The starting design was a minibinder of 77 residues, built from three helices and one short strand. Its target was an HPr domain-containing protein from Lachnospiraceae, a relative of the small phosphate carriers that help bacteria take up sugars. Every structure described here was computed, and every verdict on binding comes from a predicted interface score, not from an experiment.

Target: MKERKIRLKTVQDAKDFVAKAVKCDFDIDVHFNSSFIIDGKSILGVLSLDLKNVLTIRYFGDNSDFETFLDLHDASRDSAA
Starting design: NRLERILERGARGSIRIKGPESISRRDREEIIRALKNNKRELERYIRENPSESELMKELMRVVIRISDRIIRELRRQ

Predicted starting complex, target first:
């Protein structure tokens, strides 16, 4: 199980996230908090999130394009401030 | 309309929020605040981006309606 913290700042970032996510052969969960979780492959789900918040991405699998996208939007150092 | 109902059913499968008795008061407040903030941002985006596809704008309007319903449901408890 991998866990990554990211920030999607724009609608285009949300579109790009879903475009990468749908190409993964594993499920991707996006956590806003412990109670609000969305399917990372759903543009409706992703658009429902407050895009400027730090989001926790959870998945089990490997996909280089998706994981490079997560690296580009990494927010693991932003969550404390 | 029929498209809106189909998209709303799809979104329910895509969005998971704990049942009302299971959500902490803190999480409830955070979710409500986030949905309200995002609704305002989507409304602004639709106004400021007339070149955005009509399909995407309609998807955003569906998200706004779903967000209002979730907020009402969370406040009921």
């Amino acid at each position: 199980m991998k866990e990554r913290k990211i920030r999607l700042k724009t609608v285009q970032d949300a579109k790009d996230f879903v475009a990468k996510a749908v190409k993964c052969d594993f499920d991707i969960d996006v956590h806003f908090n412990s109670s609000f979780i969305i399917d990372g492959k759903s543009i409706l789900g992703v658009l429902s999130l407050d895009l400027k918040n730090v989001l926790t991405i959870r998945y089990f699998g490997d996909n280089s394009d998706f994981e490079t996208f997560l690296d580009l939007h990494d927010a693991s150092r932003d969550s404390a401030a | 309309n029929r498209l809106e109902r189909i998209l709303e059913r799809g979104a329910r499968g895509s969005i998971r929020i704990k049942g009302p008795e299971s959500i902490s008061r803190r999480d409830r407040e955070e979710i409500i605040r986030a949905l309200k903030n995002n609704k305002r941002e989507l409304e602004r985006y639709i106004r400021e981006n007339p070149s955005e596809s009509e399909l995407m704008k309609e998807l955003m309007r569906v998200v706004i309606r779903i967000s209002d319903r979730i907020i009402r449901e969370l406040r009921r408890q």

In the model, the binder's strand ran beside a strand of the target. The backbones of Ser14 and Arg16 hydrogen-bonded to those of the target's Asp39 and Ile37, while Ile15 and Ile17 lay against the target's Phe36. Helix 2 covered a patch around the target's Phe32, Asn33 and Ser35, and its Asn38 reached the backbone of the target's Leu47, Ser48 and Leu49. Helix 3 placed Met56, Leu59, Met60 and Val63 over the target's Lys15, Leu44 and Val11. Each mutant below was made from the best design so far, which I call the template.

The first mutant carried four swaps: Ile15 to Leu, Ile23 to Lys, Glu52 to Asn and Leu59 to Tyr. In the template, Ile15 in the strand sat against the target's Phe36 and Ile38, and Ile23 in the following loop touched the target's Ser35. Glu52, in the loop before helix 3, formed a salt bridge with the target's Lys15, and Leu59 rested on the target's Leu44. The mutant was a far poorer predicted binder, so the template stayed as it was. The model offered no trustworthy placement for the new side chains, so the contacts can't say which swap did the damage.

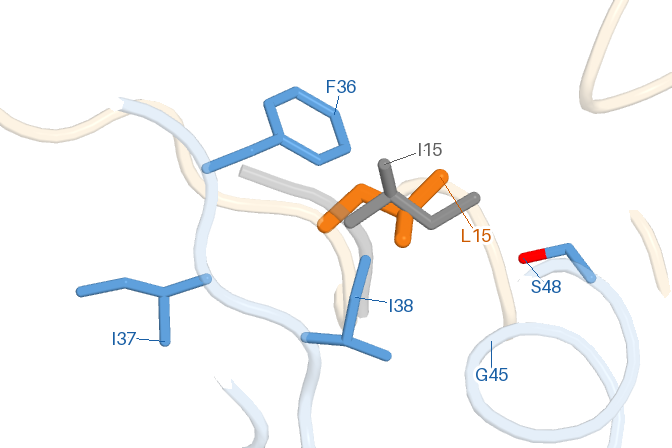
Ile15 to Leu, with the old side chain in gray, the new one in orange and the target's Phe36, Ile37, Ile38, Gly45 and Ser48 in blue. Only one of the repeated predictions is pictured each time, with dashes for its possible hydrogen bonds; only those that persist from model to model count as bonds in the text.

The next mutant combined Gly10 to Arg, Ser14 to Ala, Ile17 to Met and Ala34 to Gly. Gly10, in helix 1, had no steady contact with the target. Ser14 paired backbone to backbone with the target's Asp39 and also hydrogen-bonded to its Ser42. Ile17 lay on the target's Phe36, and Ala34, in helix 2, on its Phe32. Together the swaps gave a predicted gain, and all four were carried forward into a new template. Ala14 kept the backbone pairing but lost the bond to Ser42, Met17 still covered Phe36, and Arg10 and Gly34 made only slight contact. Asp27 added a backbone hydrogen bond to the target's Asn33. The gain may owe something to a snugger fit around that spot, but no single swap can be credited.

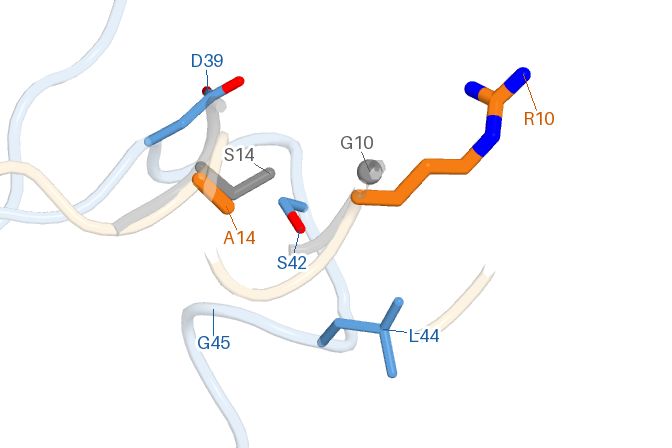
Ser14 to Ala and Gly10 to Arg, beside the target's Asp39, Ser42, Leu44 and Gly45.

Four more swaps followed: Ala11 to Ser, Gly34 to Ser, Glu41 to Met and Leu42 to Phe. Ala11 sat on the target's Leu44, while the other three, all in helix 2, made only light contact: Gly34 with the target's Phe32 and Asp50, Glu41 with its Lys52, and Leu42 with its Val11 and Leu47. This mutant was inferior by the score, and none of its swaps was kept. Yet several new contacts appeared. Ser34 lay on Phe32 and hydrogen-bonded to the backbone of Asp50, Met41 reached the target's Leu51, and Phe42 covered Leu47. Against that, Ser11 nearly lost Leu44, and Asn38 lost its bond to the backbone of Leu49. One plausible cost is the polar Ser11 facing a greasy leucine.

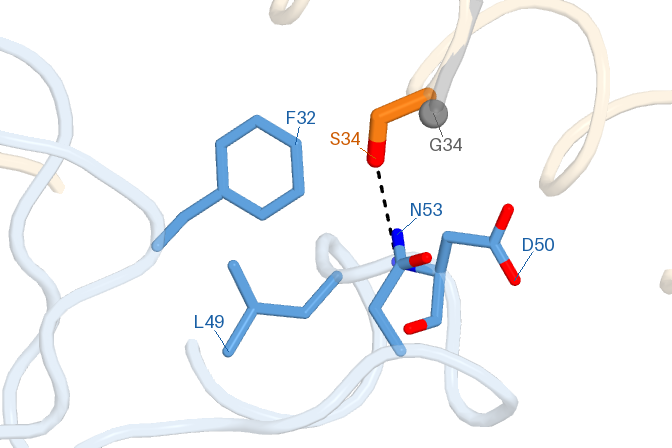
Gly34 to Ser, with the target's Phe32, Leu49, Asp50 and Asn53.

Then came Ala14 to Tyr, Arg16 to Ile, Ile23 to Asn and Asp27 to Met. Ala14 held the backbone pairing with the target's Asp39. Arg16 formed a salt bridge with the target's Asp29, paired with the backbone of Ile37 and lay along that residue's side chain. Ile23 touched the target's Ser35, and Asp27 hydrogen-bonded to its Asn33, Ser34 and Ser35. The mutant was predicted to bind much more weakly, leaving the template unchanged. The whole binder moved: Tyr14 landed on Phe32, and the other three new residues had no steady contact. Losing the charge on Arg16 probably hurt, since Ile has nothing to offer Asp29.

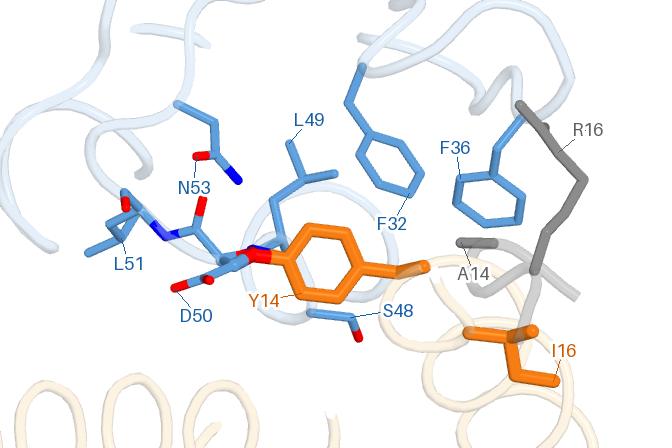
Ala14 to Tyr and Arg16 to Ile, with the old binder laid onto the new pose, near the target's Phe32, Phe36, Ser48, Leu49, Asp50, Leu51 and Asn53.

Helix 3 was the site of the next pair, Met56 to Lys and Leu59 to Gln. Met56 had covered the target's Lys15, and Leu59 its Leu44. The result was a large predicted loss, and neither swap was kept. Gln59 stayed on Leu44, but Lys56 sat close to Lys15, and Met60 lost its hold on the target's Val11. Two positive charges side by side likely repelled each other.

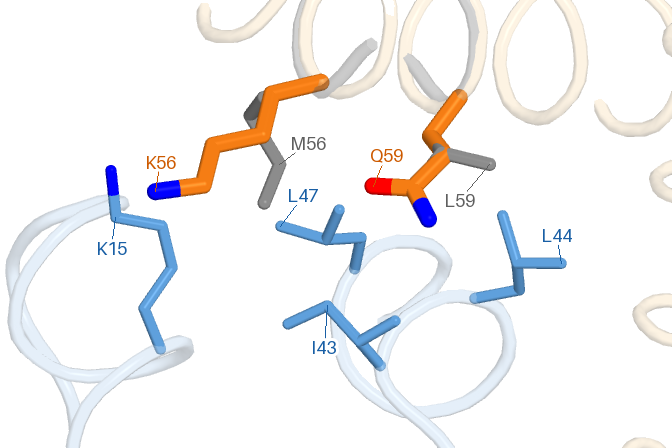
Met56 to Lys and Leu59 to Gln, with the target's Lys15, Ile43, Leu44 and Leu47.

Another mutant took Glu30 to Lys and Tyr45 to Leu, both in helix 2. Glu30 hydrogen-bonded to the target's Asn33, and Tyr45 lay on its Val11. The pair was predicted to be very harmful, and the template held. Lys30 only grazed Phe32 and Asn33, Leu45 had little left of Val11, and nearby Asp27 lost its contacts with Asn33 and its bond to Ser34. The smaller Leu, without Tyr's broad ring, may simply have covered Val11 less well.

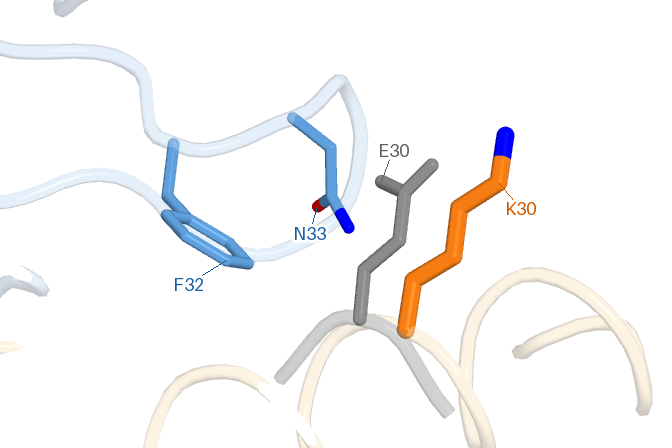
Glu30 to Lys, beside the target's Phe32 and Asn33.

A milder-looking pair was Glu52 to Asp and Glu58 to Leu. Glu52 held the salt bridge with the target's Lys15, whereas Glu58, in helix 3, had no steady contact. The combination was predicted to be harmless, scoring about level with the template, which was kept. Asp52 no longer reached Lys15, probably because its side chain is shorter, and Leu58 found no partner either. The salt bridge therefore looked dispensable here, unless Leu58 made up for its loss in a way the contacts don't show.

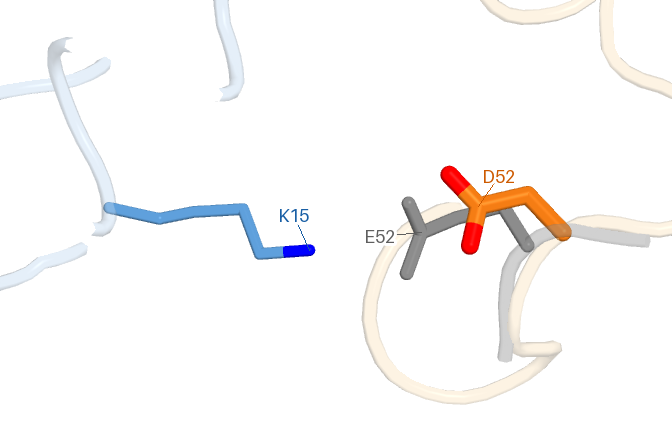
Glu52 to Asp, beside the target's Lys15.

Back in helix 2, the swaps were Asn38 to Leu and Glu41 to Lys. Asn38's side chain hydrogen-bonded to the backbone of the target's Leu47 and Leu49 and lay against Leu49 and Asp50. Glu41 made slight contact with the target's Lys52. This mutant was a poorer predicted binder, and neither change went forward. Leu38 covered Leu47 and Ser48, and Lys41 gained a salt bridge with Asp50. The likely cost was at position 38, where Leu can't hydrogen-bond to the exposed backbone.

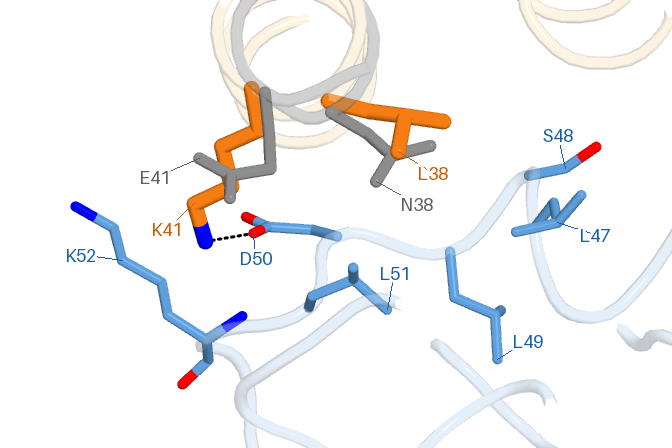
Asn38 to Leu and Glu41 to Lys, with the target's Leu47, Ser48, Leu49, Asp50, Leu51 and Lys52.

Asn38 to Leu came up again, this time with Ile23 to Leu. Asn38 still had its hydrogen bonds to the target's backbone, and Ile23 its contact with the target's Ser35. Once more there was a predicted loss, now a large one, and the template stood. The model gave no dependable arrangement of the complex, so no new contacts can be read. Losing Asn38's hydrogen bonds again fits the direction of the result, though Ile23 to Leu may have added to it.

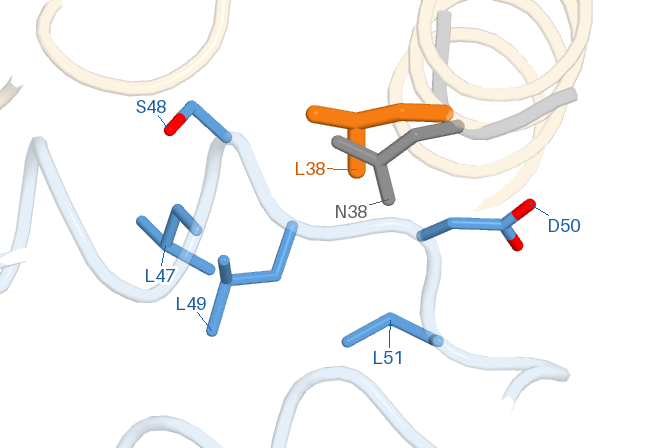
Asn38 to Leu, with the target's Leu47, Ser48, Leu49, Asp50 and Leu51.

The following mutant changed three neighbors, Ala14 to Val, Ile15 to Leu and Arg16 to Asp, along with Met60 to Ile in helix 3. Ala14 and Arg16 supplied the strand's backbone pairing with the target's Asp39 and Ile37, Ile15 filled the space by Phe36 and Ile38, and Arg16 also held Asp29. Met60 sat on the target's Val11. By the score this was far inferior, and nothing was carried forward. With no reliable placement to examine, the best clue is charge: Asp16 would have put a negative group where Arg had been facing the target's negative Asp29.

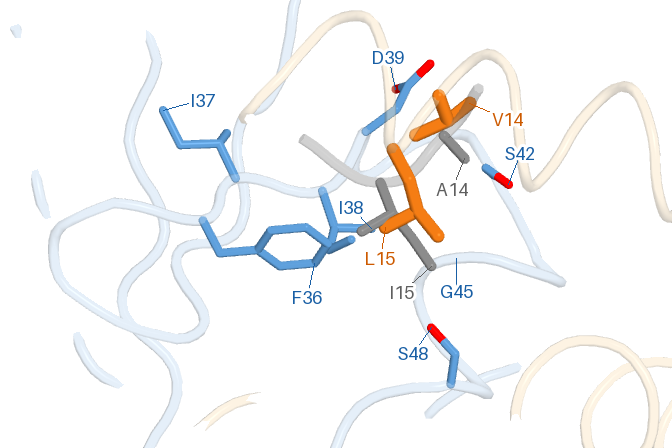
Ala14 to Val and Ile15 to Leu, near the target's Phe36, Ile37, Ile38, Asp39, Ser42, Gly45 and Ser48.

Next were Lys18 to Ser and Asp27 to Thr. Lys18, just after the strand, paired backbone to backbone with the target's Ser35 and lay against it. Asp27, in helix 2, hydrogen-bonded to the target's Asn33, Ser34 and Ser35. The mutant was predicted to bind more weakly, so the template remained. Ser18 kept its backbone bond, but Thr27 merely brushed Asn33 and Ser35, and Glu30 lost its hydrogen bond to Asn33. Thr lacks the charged group of Asp, which probably made it a weaker partner for this polar patch.

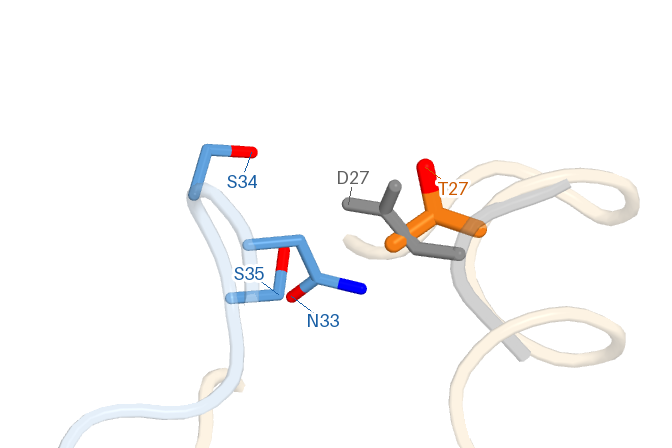
Asp27 to Thr, with the target's Asn33, Ser34 and Ser35.

Ile31 to Leu and Glu52 to Tyr were tried together. Ile31, in helix 2, lay on the target's Phe32 and Phe36, and Glu52 held Lys15. This was a much poorer predicted binder, and both swaps were dropped. Leu31 still covered both phenylalanines and reached Leu49 as well, Tyr52 had no steady contact, and Glu41 picked up a salt bridge with Lys52. The contacts don't explain so large a loss; giving up the Lys15 salt bridge had cost little in the Asp52 mutant.

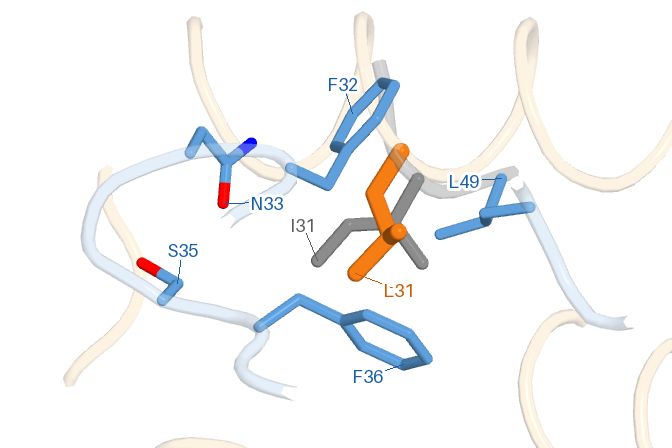
Ile31 to Leu, with the target's Phe32, Asn33, Ser35, Phe36 and Leu49.

Another pair joined Ala14 to Leu with Leu42 to Phe. Ala14 held its backbone bond to the target's Asp39, and Leu42 made light contact with Val11 and Leu47. A large predicted loss followed, and the template was unchanged. Leu14 spread over the target's Phe36, Ile37 and Ile38, and Phe42 covered Leu47, but Ile15 lost Phe36 and Ile38, and Ala11 lost Leu44. The larger Leu14 seems to have displaced its neighbors, gaining contacts at their expense.

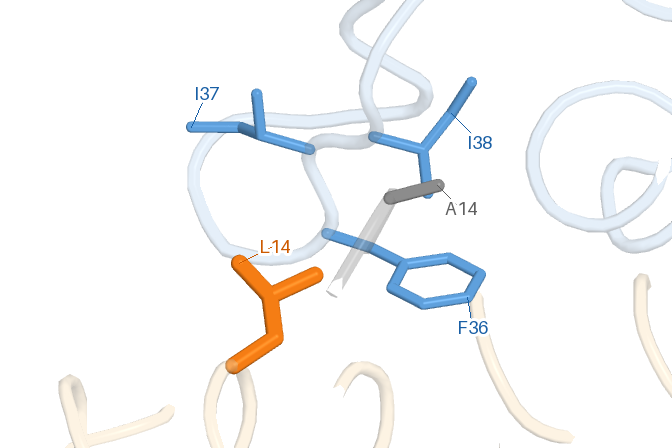
Ala14 to Leu, with the old binder laid onto the new pose, beside the target's Phe36, Ile37 and Ile38.

Ala14 to Leu returned with Ile15 to Leu, Arg16 to Gln and Leu35 to Lys. The first three positions formed the strand contacts already described, while Leu35, in helix 2, had only slight contact with the target's Phe36 and Ser48. The four swaps were predicted to be very harmful as a set, and none was adopted. Leu14 touched Ile38, but Leu15 and Gln16 had no steady contact. Lys35, by contrast, hydrogen-bonded to the backbone of Ser48. Gln16, being uncharged, could not replace Arg's salt bridge with Asp29, a likely part of the loss.

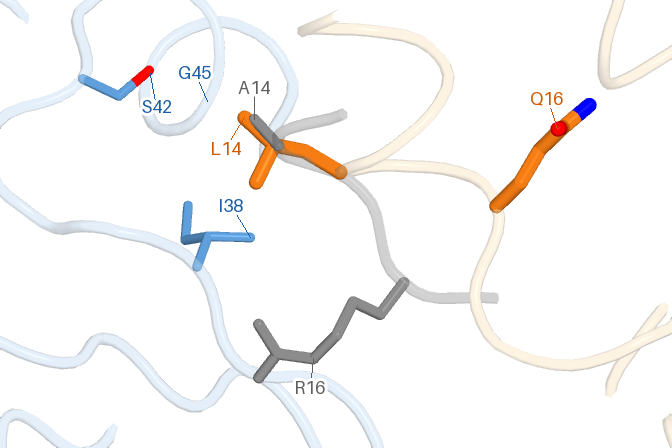
Ala14 to Leu and Arg16 to Gln, with the old binder laid onto the new pose, near the target's Ile38, Ser42 and Gly45.

The next set was Ala11 to Val, Ala14 to Tyr, Ile23 to Gln and Ile31 to Val. Ala11 sat on the target's Leu44, Ala14 paired with the backbone of Asp39, Ile23 touched Ser35, and Ile31 covered Phe32 and Phe36. The score put this mutant far below the template, which stayed in place. No believable pose emerged, so the swaps can't be separated. Added bulk at positions 11 and 14, both close to the target, is a reasonable suspect.

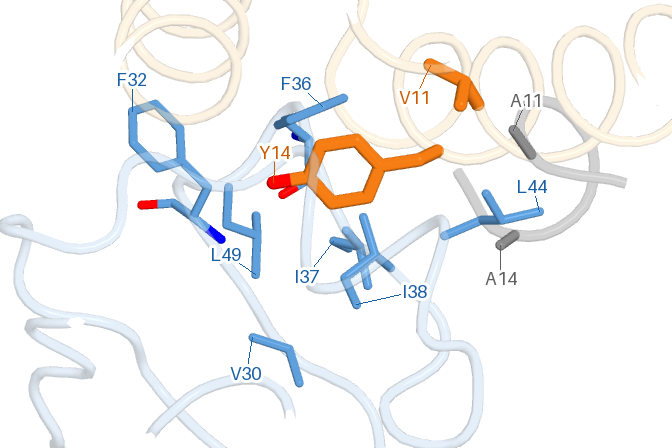
Ala14 to Tyr and Ala11 to Val, with the variant laid onto the earlier design's pose, near the target's Val30, Phe32, Phe36, Ile37, Ile38, Leu44 and Leu49.

A gentler pair was Ile15 to Val and Arg72 to Glu. Ile15 lay on the target's Phe36 and Ile38, and Arg72, far along helix 3, had no steady contact. The mutant was a poorer predicted binder, and neither swap was kept. Val15 still met both target residues, and Glu72 touched nothing, but Arg16 lost its packing against Ile37. Val is slightly smaller than Ile, so it may have filled the space less fully.

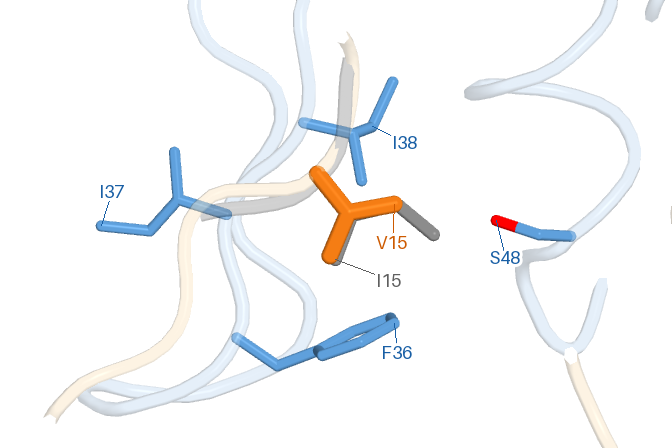
Ile15 to Val, with the target's Phe36, Ile37, Ile38 and Ser48.

Leu35 to Lys was tried again, now with Leu59 to Glu. Leu35 made slight contact with the target's Phe36 and Ser48, and Leu59 lay on its Leu44. This mutant was predicted to bind more tightly, and both swaps became part of the template. Lys35 lay against Phe36 and hydrogen-bonded to the backbone of Ser48, while Glu59 stayed on Leu44. Nearby, Asn37 gained a hydrogen bond to Asp50, and Glu30 settled on Phe32. Lys can do two jobs here, its long carbon chain covering Phe36 and its charged end bonding to backbone, though the share due to Glu59 is unknown.

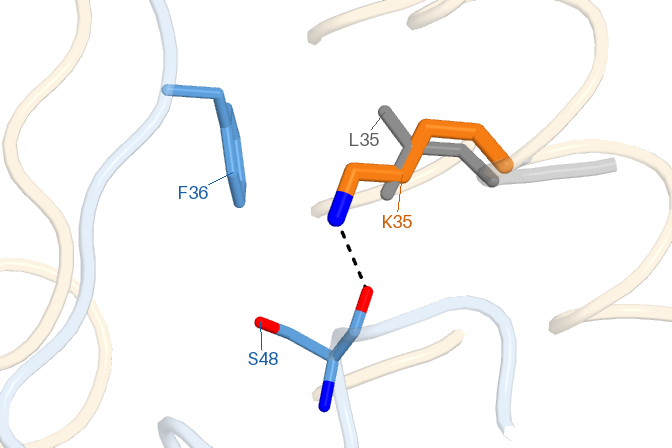
Leu35 to Lys, beside the target's Phe36 and Ser48.

From that template came Met17 to Gly, Ile23 to Phe, Asn38 to Gln and Val63 to Met. Met17 covered the target's Phe36, and Ile23 its Ser35. Asn38 hydrogen-bonded to the backbone of Leu47 and Leu49, and Val63, in helix 3, lay on Leu44, Leu47 and Ser48. The predicted loss was large, and the template kept its residues. The model again failed to settle on a clear interface. Gly17 has no side chain to cover Phe36, which probably contributed, but the other swaps can't be cleared.

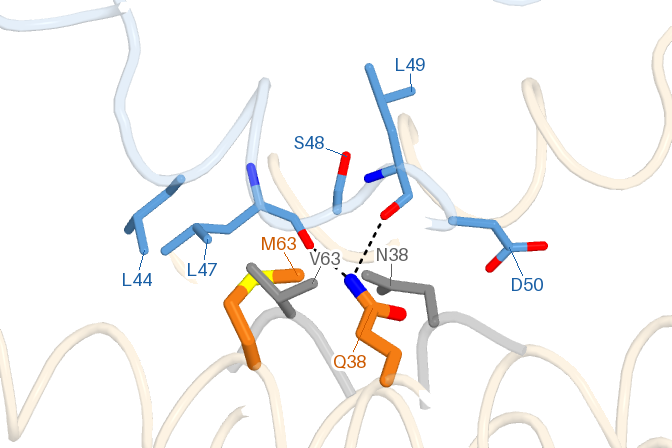
Asn38 to Gln and Val63 to Met, with the target's Leu44, Leu47, Ser48, Leu49 and Asp50.

The best design overall was therefore the mutant with Lys35 and Glu59, which also carried Arg10, Ala14, Met17 and Gly34. It was a far better predicted binder than the starting design.

Best design: NRLERILERRARGAIRMKGPESISRRDREEIIRGKKNNKRELERYIRENPSESELMKEEMRVVIRISDRIIRELRRQ

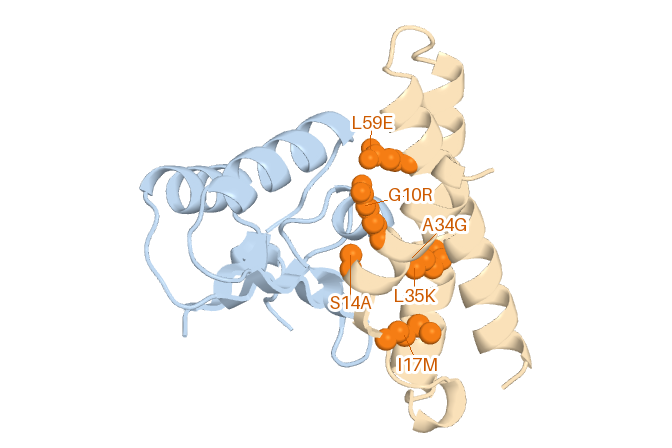
The whole final complex, with the target in pale blue, the binder in pale orange and the side chains that differ from the start as orange spheres.

What does this target want from a binder? The predictions favor a strand laid beside the target's own, with a small residue at 14. Ala served well there, while Val, Leu and Tyr appeared only in mutants with large predicted losses. Position 15 favors Ile against Phe36 and Ile38; Val came with a plain loss and Leu with large ones, always in company. Position 16 favors Arg, whose positive charge suits the target's Asp29. Ile, Gln and Asp all came with large losses, though never alone. Met at 17 suits Phe36.

On helix 2, the predictions favor Asp at 27 and Glu at 30 for the polar patch around Asn33, Ile at 31 for the two phenylalanines, and Tyr at 45 for Val11. Asn at 38 is the steadiest lesson of the helix: its side chain bonds to exposed backbone, and neither Leu nor Gln was in a mutant that held up. Lys at 35 is promising, but it was in one losing mutant as well as the winning one.

On helix 3, the predictions favor uncharged, greasy Met at 56, near Lys15, with Met60 and Val63 covering Val11, Leu44 and Leu47. Glu at 59 is acceptable, at least beside Lys35. Glu52's salt bridge with Lys15 looks optional. The things to avoid are bulk at 14, a lost or reversed charge at 16, a positive charge at 56 and a greasy residue at 38. A new contact is no guarantee either, since several losing mutants gained some.